The target was 2-amino-4-hydroxy-6-hydroxymethyldihydropteridine diphosphokinase from Alteromonadales: MAEIYISIGSNIERERHFQNGLRALIERFPDYRHSNVYESEPVGFSGRNFFNSVFAATTSLNVEQVCQILKQIEHDNGRTRGDKKFSPRTLDLDLLMYDDLICELPAQLPRDEITKNAFVLLPLSEVAAQVKHPVVGETIQTIWQNYHNPSQKLWKVEL

The starting design was a 65-residue minibinder: EAYITARELRDEFSRAPDNEAGAEAVVARVRRRLGDSFGLYVERVLAPFARRYLRRFRRRRAARQ

Predicted starting complex, target first:
């Protein structure tokens, strides 16, 4: 069994796509927890605000199978094939951690955004407070407590 | 193999000689193990592990003195 952490983000029809994504995740990973949902300002482009959350689960699937499921759920929610980093996002599902794996493929784990972006780190800290970051070696709670980036604004929302 | 765990990396460094040559030998072993799955991201990750191992060694030596 493995512990996995998945970032959920959406900024286009975000209530619908976020809710659809969460339902699909629950169906495929029924042994789950999720963080509060946050609204955040886009980083690196102008556009609509995001909904962001972290989904945590225990699974018997391997890392390749998990990544394939995430891609399928994104596809089912009309993910834009455009790969420009400033493109609007219907649904983003990004694997953040798979136990303490370190790898390049099928995804870069642990994901770099964990320590860079408040809209990932804060919700991750809600479901993985006592988990040690595989590279940094500190708990996610400690990393959040020491985090400082006033340019990244986010606030809790209710869906 | 497509990946390595943080635990395995700590074990690799703990068994290596506590010098730059030892650290380079661990990196070479991980590169061989991962093959095509060894990229710039994995290479970047290995540096913090080496640094933490060296700091622990210095602390252990100081405690024994």
């Amino acid at each position: 069994m493995a512990e996995i952490y998945i970032s959920i983000g959406s900024n286009i029809e975000r209530e619908r796509h976020f809710q659809n994504g969460l339902r699909a995740l629950i169906e495929r990973f029924p042994d789950y927890r999720h963080s509060n949902v946050y609204e955040s300002e886009p980083v690196g482009f102008s556009g609509r605000n995001f909904f962001n959350s972290v989904f945590a689960a225990t699974t018997s699937l391997n890392v390749e199978q998990v990544c394939q499921i995430l891609k399928q759920i994104e596809h089912d929610n009309g993910r834009t094939r455009g790969d420009k980093k400033f493109s609007p996002r219907t649904l983003d599902l990004d694997l953040l951690m798979y136990d303490d794996l370190i790898c390049e493929l099928p995804a870069q784990l642990p994901r770099d955004e964990i320590t860079k972006n408040a809209f990932v780190l804060l919700p991750l800290s809600e479901v993985a407070a006592q988990v040690k970051h595989p590279v940094v070696g500190e708990t996610i709670q400690t990393i959040w407590q020491n985090y400082h980036n006033p340019s990244q604004k986010l606030w809790k929302v209710e869906l | 193999e497509a990946y390595i765990t943080a635990r395995e990396l700590r074990d690799e460094f703990s068994r290596a000689p506590d010098n730059e040559a030892g650290a380079e030998a661990v990196v070479a072993r991980v590169r061989r193990r991962l093959g095509d799955s060894f990229g710039l991201y994995v290479e970047r990750v290995l540096a913090p592990f080496a640094r933490r191992y060296l700091r622990r060694f210095r602390r252990r030596r100081a405690a024994r003195q």

The site was mostly loop, comprising the target's stretch from Asp100 to Pro110, the helical Asp112 just beyond it, and a patch around Pro134 and Val135. The binder's Tyr3 to Arg7 ran alongside target Asp100 to Cys103, making backbone hydrogen bonds, while its third helix presented Tyr41, Val42, Arg44, Val45, Phe49 and Arg52. All structures and binding effects here were computed, and would need experiments to confirm them. Each variant was made from, and compared with, the best design so far, called the parent.

The T5F variant was predicted to bind far less tightly than the parent. The binder's Thr5 sat in the loop just before helix 1, resting against target Asp100. With phenylalanine there, the binder could not be placed reliably on the target. A small polar residue may suit this spot beside a carboxylate better than a bulky ring does, but there were no trustworthy new contacts to check that against.

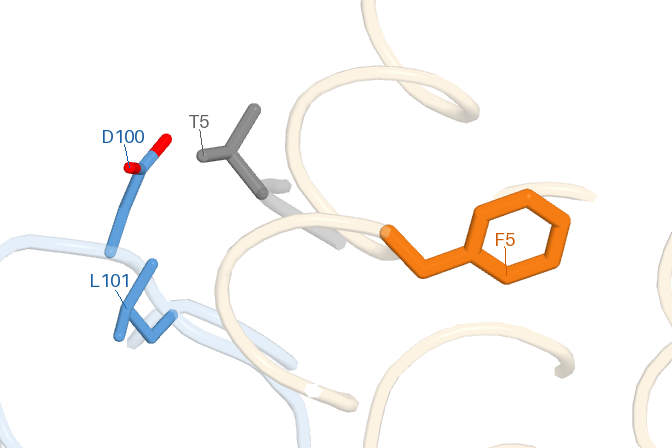
T5F is overlaid on the parent's pose near target Asp100 and Leu101, with the old side chain gray, the new one orange and the target's residues blue. These views use one predicted model apiece and draw its polar contacts as dashes; the text counts only contacts that most of the models share.

Had Y3R and R44M been adopted, the target would have been held more weakly, by the prediction. In the binder's N-terminal loop, Tyr3 had lain against target Leu101 and Cys103, and arginine kept only the leucine contact. On helix 3, Arg44 had formed a salt bridge with target Asp112, whereas the uncharged methionine found no consistent partner. Either loss could have been responsible, and neither substitution was kept.

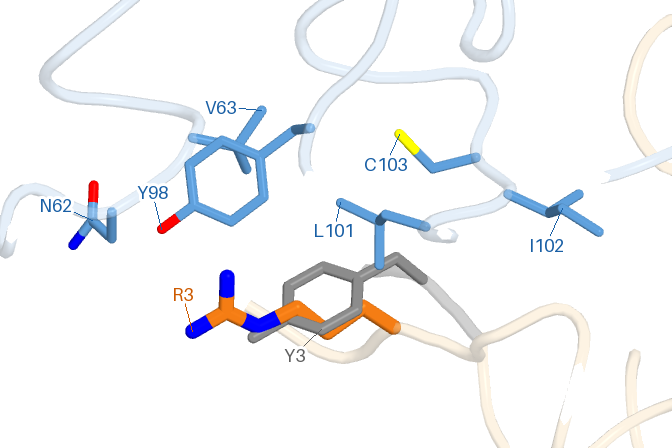
Y3R is shown among target Asn62, Val63, Tyr98, Leu101, Ile102 and Cys103.

Y3F and R7Y in the binder greatly weakened computed binding. Tyr3 had covered target Leu101 and Cys103, and Arg7, in helix 1, had hydrogen-bonded through its backbone to target Asp100. The variant settled into no dependable arrangement, so its contacts could not explain the result. It lacked both a hydroxyl at position 3 and a positive charge near an acidic part of the target, and either might have mattered.

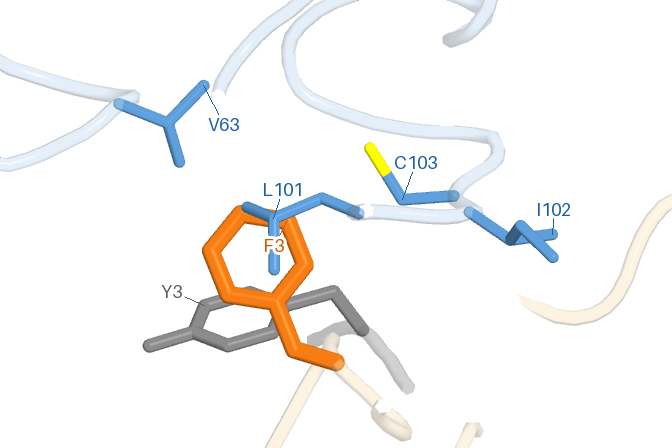
Y3F is overlaid on the parent's pose beside target Val63, Leu101, Ile102 and Cys103.

With S37A, the binder was expected to bind the target more avidly. Position 37 lay in the loop leading into helix 3, and serine and alanine alike only grazed target Glu104. The gains appeared nearby, where the backbone of binder Gly39 now hydrogen-bonded to Glu104 and binder Tyr41 leaned on target Cys103. The effect was probably indirect, with alanine favoring a loop conformation that seated its neighbors better. This variant became the parent.

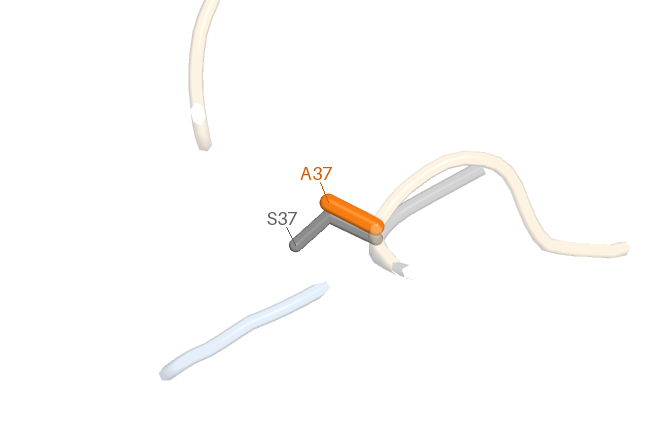
S37A is shown with no target residue close enough to be drawn.

L40P and V42M, within the binding region of helix 3, together favored predicted binding. The backbone of Leu40 had hydrogen-bonded to target Glu104, which proline, lacking an amide hydrogen, merely brushed. Val42 had touched target Cys103 and Glu104, while methionine lay against Ile102 and Cys103 and retained the backbone bond to Glu104. Farther along, binder Arg52 gained a hydrogen bond to the backbone of target Val136.

A longer, flexible side chain plausibly reached the hydrophobic Ile102 better, and proline is often comfortable in the first turn of a helix. Neither substitution was tried alone, however, so the credit belonged to the pair. Both joined S37A in the new parent.

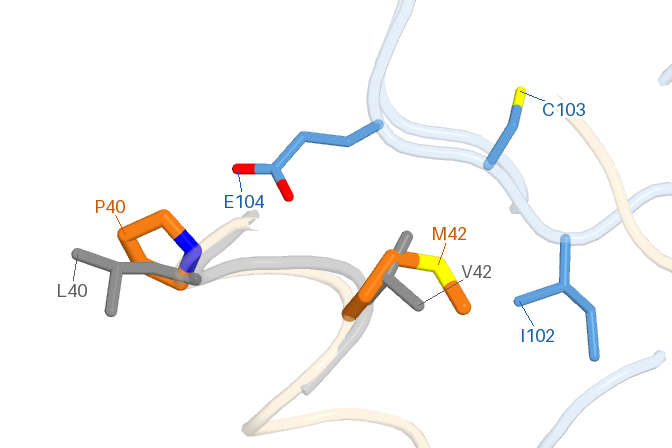
V42M and L40P are shown with target Ile102, Cys103 and Glu104.

The short version for A6L was much worse predicted binding. At the start of helix 1, the binder's Ala6 had nestled against target Asp100 and Pro134. Leucine preserved the backbone hydrogen bonds and packing with Asp100 but no longer met Pro134. Binder Thr5 also came away from Asp100, and binder Phe49 from target Ile102 and Val135, both of which it touched in this parent. The space seemed to fit a methyl group, with the larger side chain prying the surrounding interface apart.

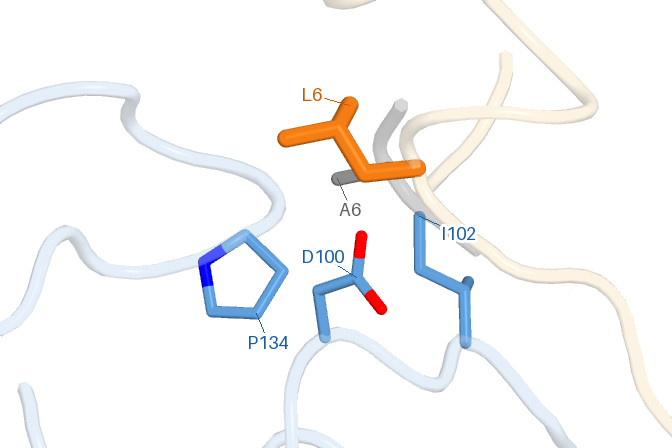
A6L is shown beside target Asp100, Ile102 and Pro134.

The modelled complex between the target and the F49Y variant was about as tight as the parent's. The ring on helix 3 still covered target Ile102 and Val135, and tyrosine added a hydrogen bond to the backbone of target Pro134. Meanwhile, a hydrogen bond that the parent's Tyr3 made to target Glu64 disappeared. Gain and loss may have cancelled, or the new bond may have been worth little against competing water. Phenylalanine stayed.

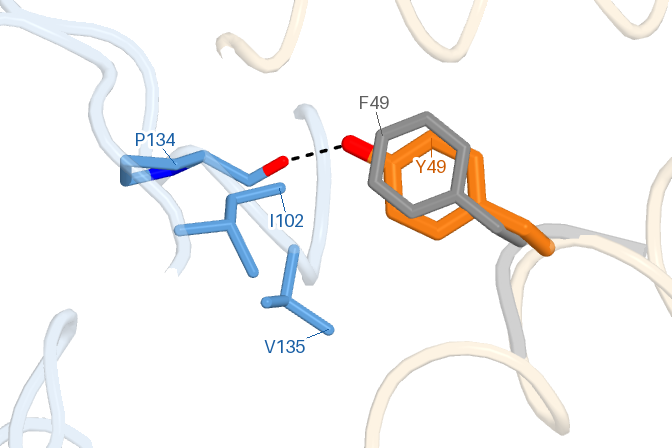
F49Y is shown with target Ile102, Pro134 and Val135.

Had G39H been adopted, the predicted hold on the target would have been far weaker. Histidine, in the loop just before helix 3, touched target Glu104 but gave up glycine's backbone hydrogen bond to it. The binder's Tyr41 and Met42 lost their backbone bonds to Glu104 too, and Met42 left target Cys103. Exposed amides at the start of a helix make a natural cradle for a carboxylate, and glycine probably gave this one the room or the backbone angles it needed.

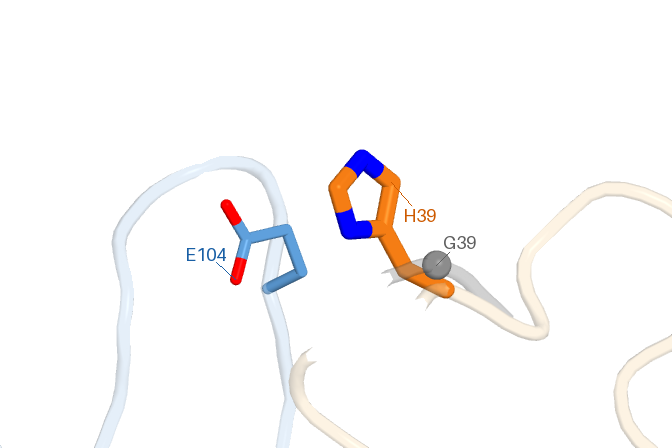
G39H is shown next to target Glu104.

Y41R and R52K, both in the binder's third helix, sharply weakened modelled binding. Tyr41 had spread across target Cys103, Glu104, Gln108 and Leu109, hydrogen-bonding to the backbone of Leu109 and Pro110. Arginine retained those bonds, added another to the Cys103 backbone and formed a salt bridge with target Asp112. However, it lost the packing against Cys103 and Leu109, as well as its own backbone bond to Glu104. The shorter Lys52 still reached the backbone of target Val136, but not that of Val135.

Elsewhere, binder Gly39 let go of Glu104, and binder Arg44 lost its salt bridge to Asp112. The new arginine may thus have simply taken over a neighbor's partner, although its share of the damage could not be separated from the lysine's.

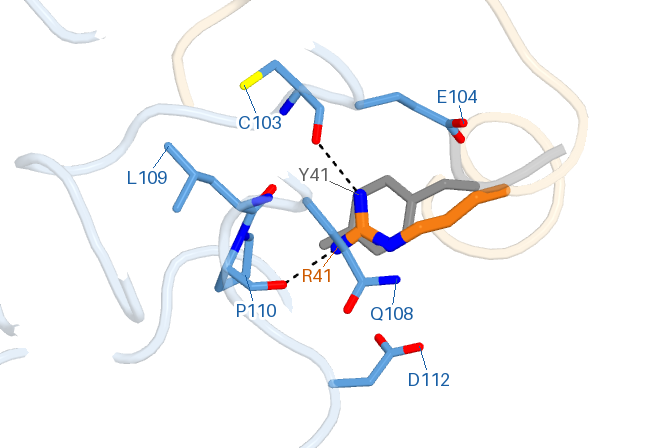
Y41R is shown among target Cys103, Glu104, Gln108, Leu109, Pro110 and Asp112.

With M42W, the binder was expected to bind less avidly. Tryptophan, early in helix 3, still touched target Ile102 but lost methionine's contact with Cys103 and the backbone hydrogen bond to Glu104. The binder's Tyr3 also parted from target Val63 and Glu64. Both valine and methionine had allowed the Glu104 bond, which suggested that the broad, rigid indole was too large for the helix to sit as before.

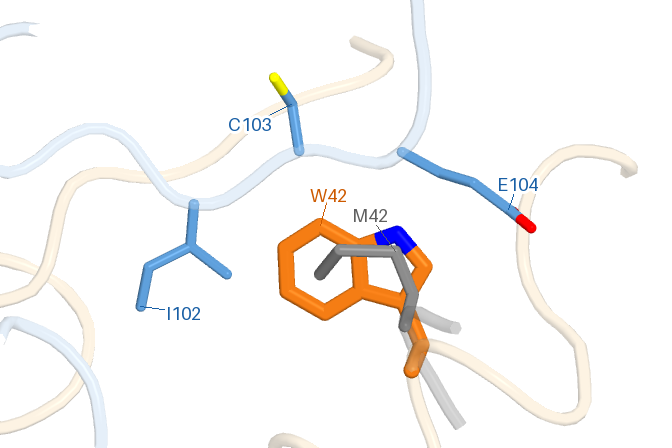
M42W is shown beside target Ile102, Cys103 and Glu104.

I4W and F49V, in the N-terminal loop and helix 3 respectively, strongly disfavored binding in the prediction. The binder's residue 4 paired backbone to backbone with target Ile102 whether it was isoleucine or tryptophan. The visible loss was at position 49, where valine touched target Val135 but fell short of Ile102, which phenylalanine and tyrosine had both reached. That pointed to the value of a ring spanning the two target loops, though the tryptophan may have carried a cost of its own.

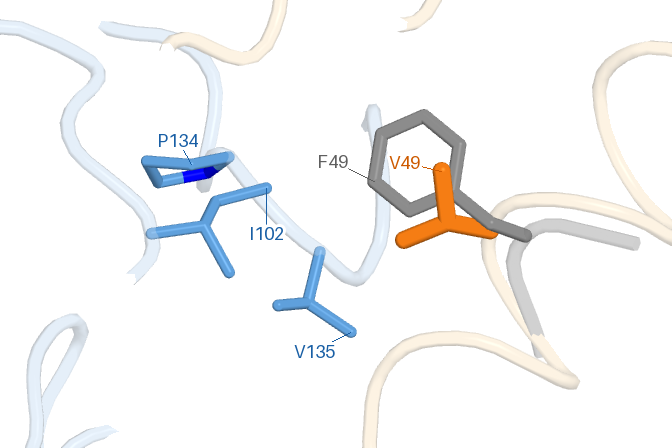
F49V is shown with target Ile102, Pro134 and Val135.

For A2L, in short, the prediction was little or no change in binding. The binder's Ala2 lay at the loop's edge, skimming target Cys103 and Leu105, and leucine made similarly glancing contact with these and with Glu64. Neighboring Tyr3 lost its packing against target Val63 and its hydrogen bond to Glu64 without evident penalty, so those contacts were probably dispensable. The substitution was not carried forward.

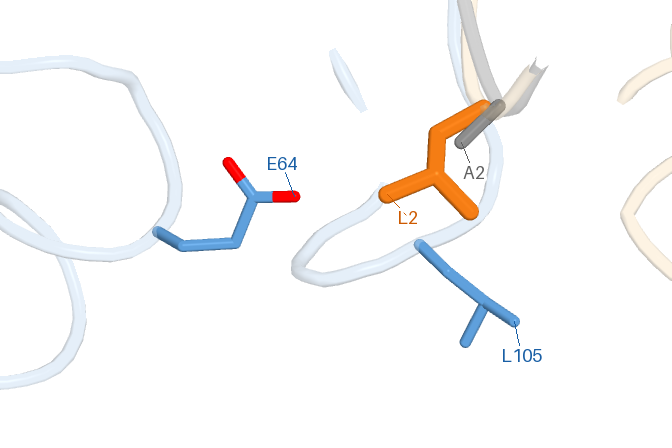
A2L is shown near target Glu64 and Leu105.

The R44Y variant formed a complex computed to be less tight than the parent's. From helix 3, tyrosine still reached target Asp112, lying against it and hydrogen-bonding to it, but the salt bridge was gone. A neutral donor apparently could not stand in for a positive charge facing this carboxylate. That reading also fitted the earlier variant containing methionine at this position.

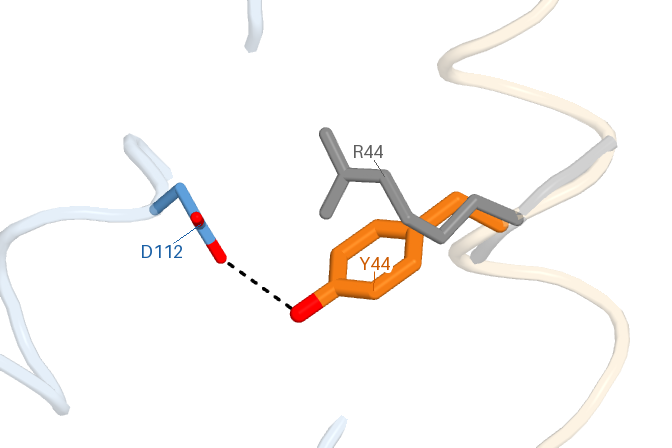
R44Y is shown beside target Asp112.

Had A2G and A6I been adopted, the target would have been held far more weakly, according to the calculation. Gly2 in the binder's loop remained as marginal as alanine had been. Ile6, in helix 1, behaved much like the earlier leucine, keeping its bonds to target Asp100 while losing Pro134. Binder Phe49 slipped off target Ile102, and the hydrogen bonds from binder Tyr3 to target Glu64 and from binder Arg52 to target Val136 vanished. Given A6L, crowding at position 6 was the likelier cause, although a contribution from the glycine could not be excluded.

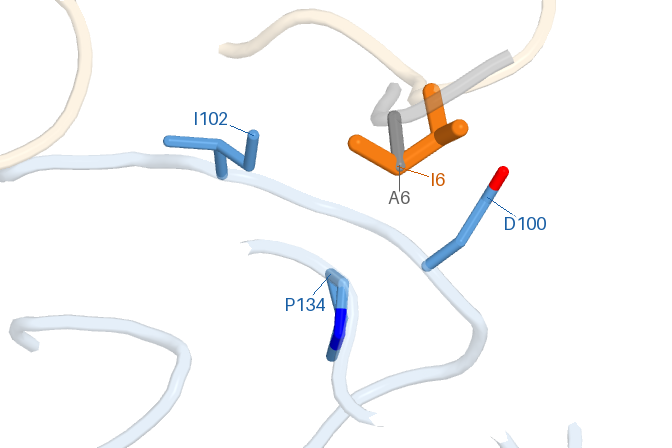
A6I is shown with target Asp100, Ile102 and Pro134.

L9F and Y41R in the binder weakened predicted binding severely. Leu9, in helix 1, had scarcely reached target Ile102, whereas Tyr41 had tied helix 3 to the target loop between Cys103 and Pro110. No reliable binding geometry emerged, leaving no new contacts to interpret. Both variants containing Y41R had now fared badly, which cast suspicion on the loss of the tyrosine, but Phe9 might also have disturbed the binder's own packing.

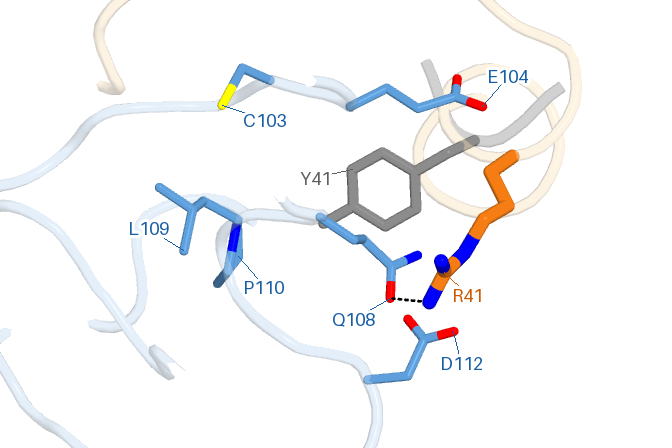
Y41R is shown with target Cys103, Glu104, Gln108, Leu109, Pro110 and Asp112.

With Y3M and M42N, the binder was predicted to bind far less avidly. In the N-terminal loop, Met3 preserved tyrosine's contacts with target Val63, Leu101 and Cys103, losing only the hydrogen bond to Glu64. On helix 3, Asn42 hardly met target Ile102, Cys103 or Glu104, and the backbone bond to Glu104 was gone. Since other variants had shed the Glu64 bond without harm, the short polar asparagine facing a hydrophobic surface was the more plausible culprit, though it was not tested alone.

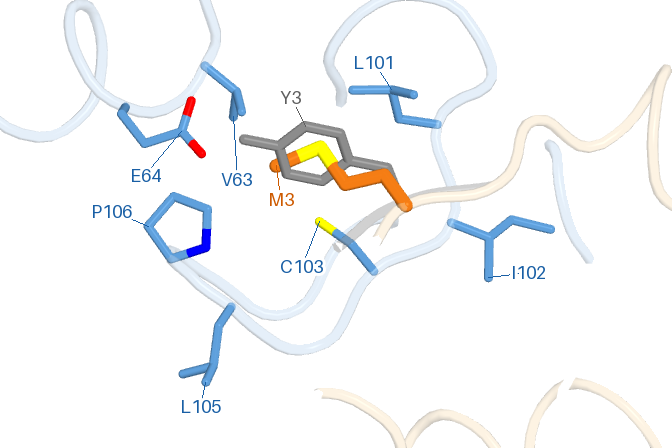
Y3M is shown among target Val63, Glu64, Leu101, Ile102, Cys103, Leu105 and Pro106.

The best design overall carried S37A, L40P and V42M, and was predicted to bind better than the starting design, with a confidently modelled interface: EAYITARELRDEFSRAPDNEAGAEAVVARVRRRLGDAFGPYMERVLAPFARRYLRRFRRRRAARQ

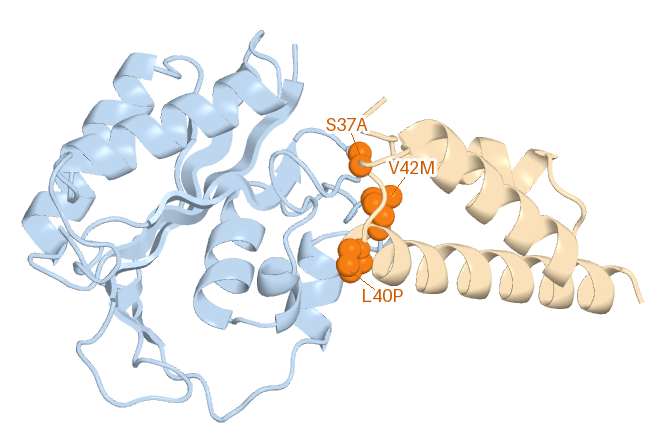
The whole final complex is shown with the target pale blue, the binder pale orange and the side chains of S37A, L40P and V42M as orange spheres.

Taken together, the predictions favored a binder that gripped this target's loops with its backbone and left room for that grip to close. Binder Ile4 paired with target Ile102, Ala6 and Arg7 bonded to target Asp100, and Gly39, Tyr41 and Met42 cradled target Glu104. The favored binder residues around those bonds were small, namely threonine at 5, alanine at 6 and 37, and glycine at 39.

Among the binder's larger side chains, the predictions favored a flexible hydrophobic methionine at 42, introduced alongside proline at 40, and phenylalanine or tyrosine at 49 to bridge target Ile102 and Val135. They favored a positive charge at 44 for target Asp112 and, on the weaker evidence of paired substitutions, keeping the binder's Tyr3, Tyr41 and Arg52. The changes to avoid were bulk at 5, 6 or 39, an uncharged residue at 44, an oversized one at 42, and probably a short polar residue at 42 or a small one at 49.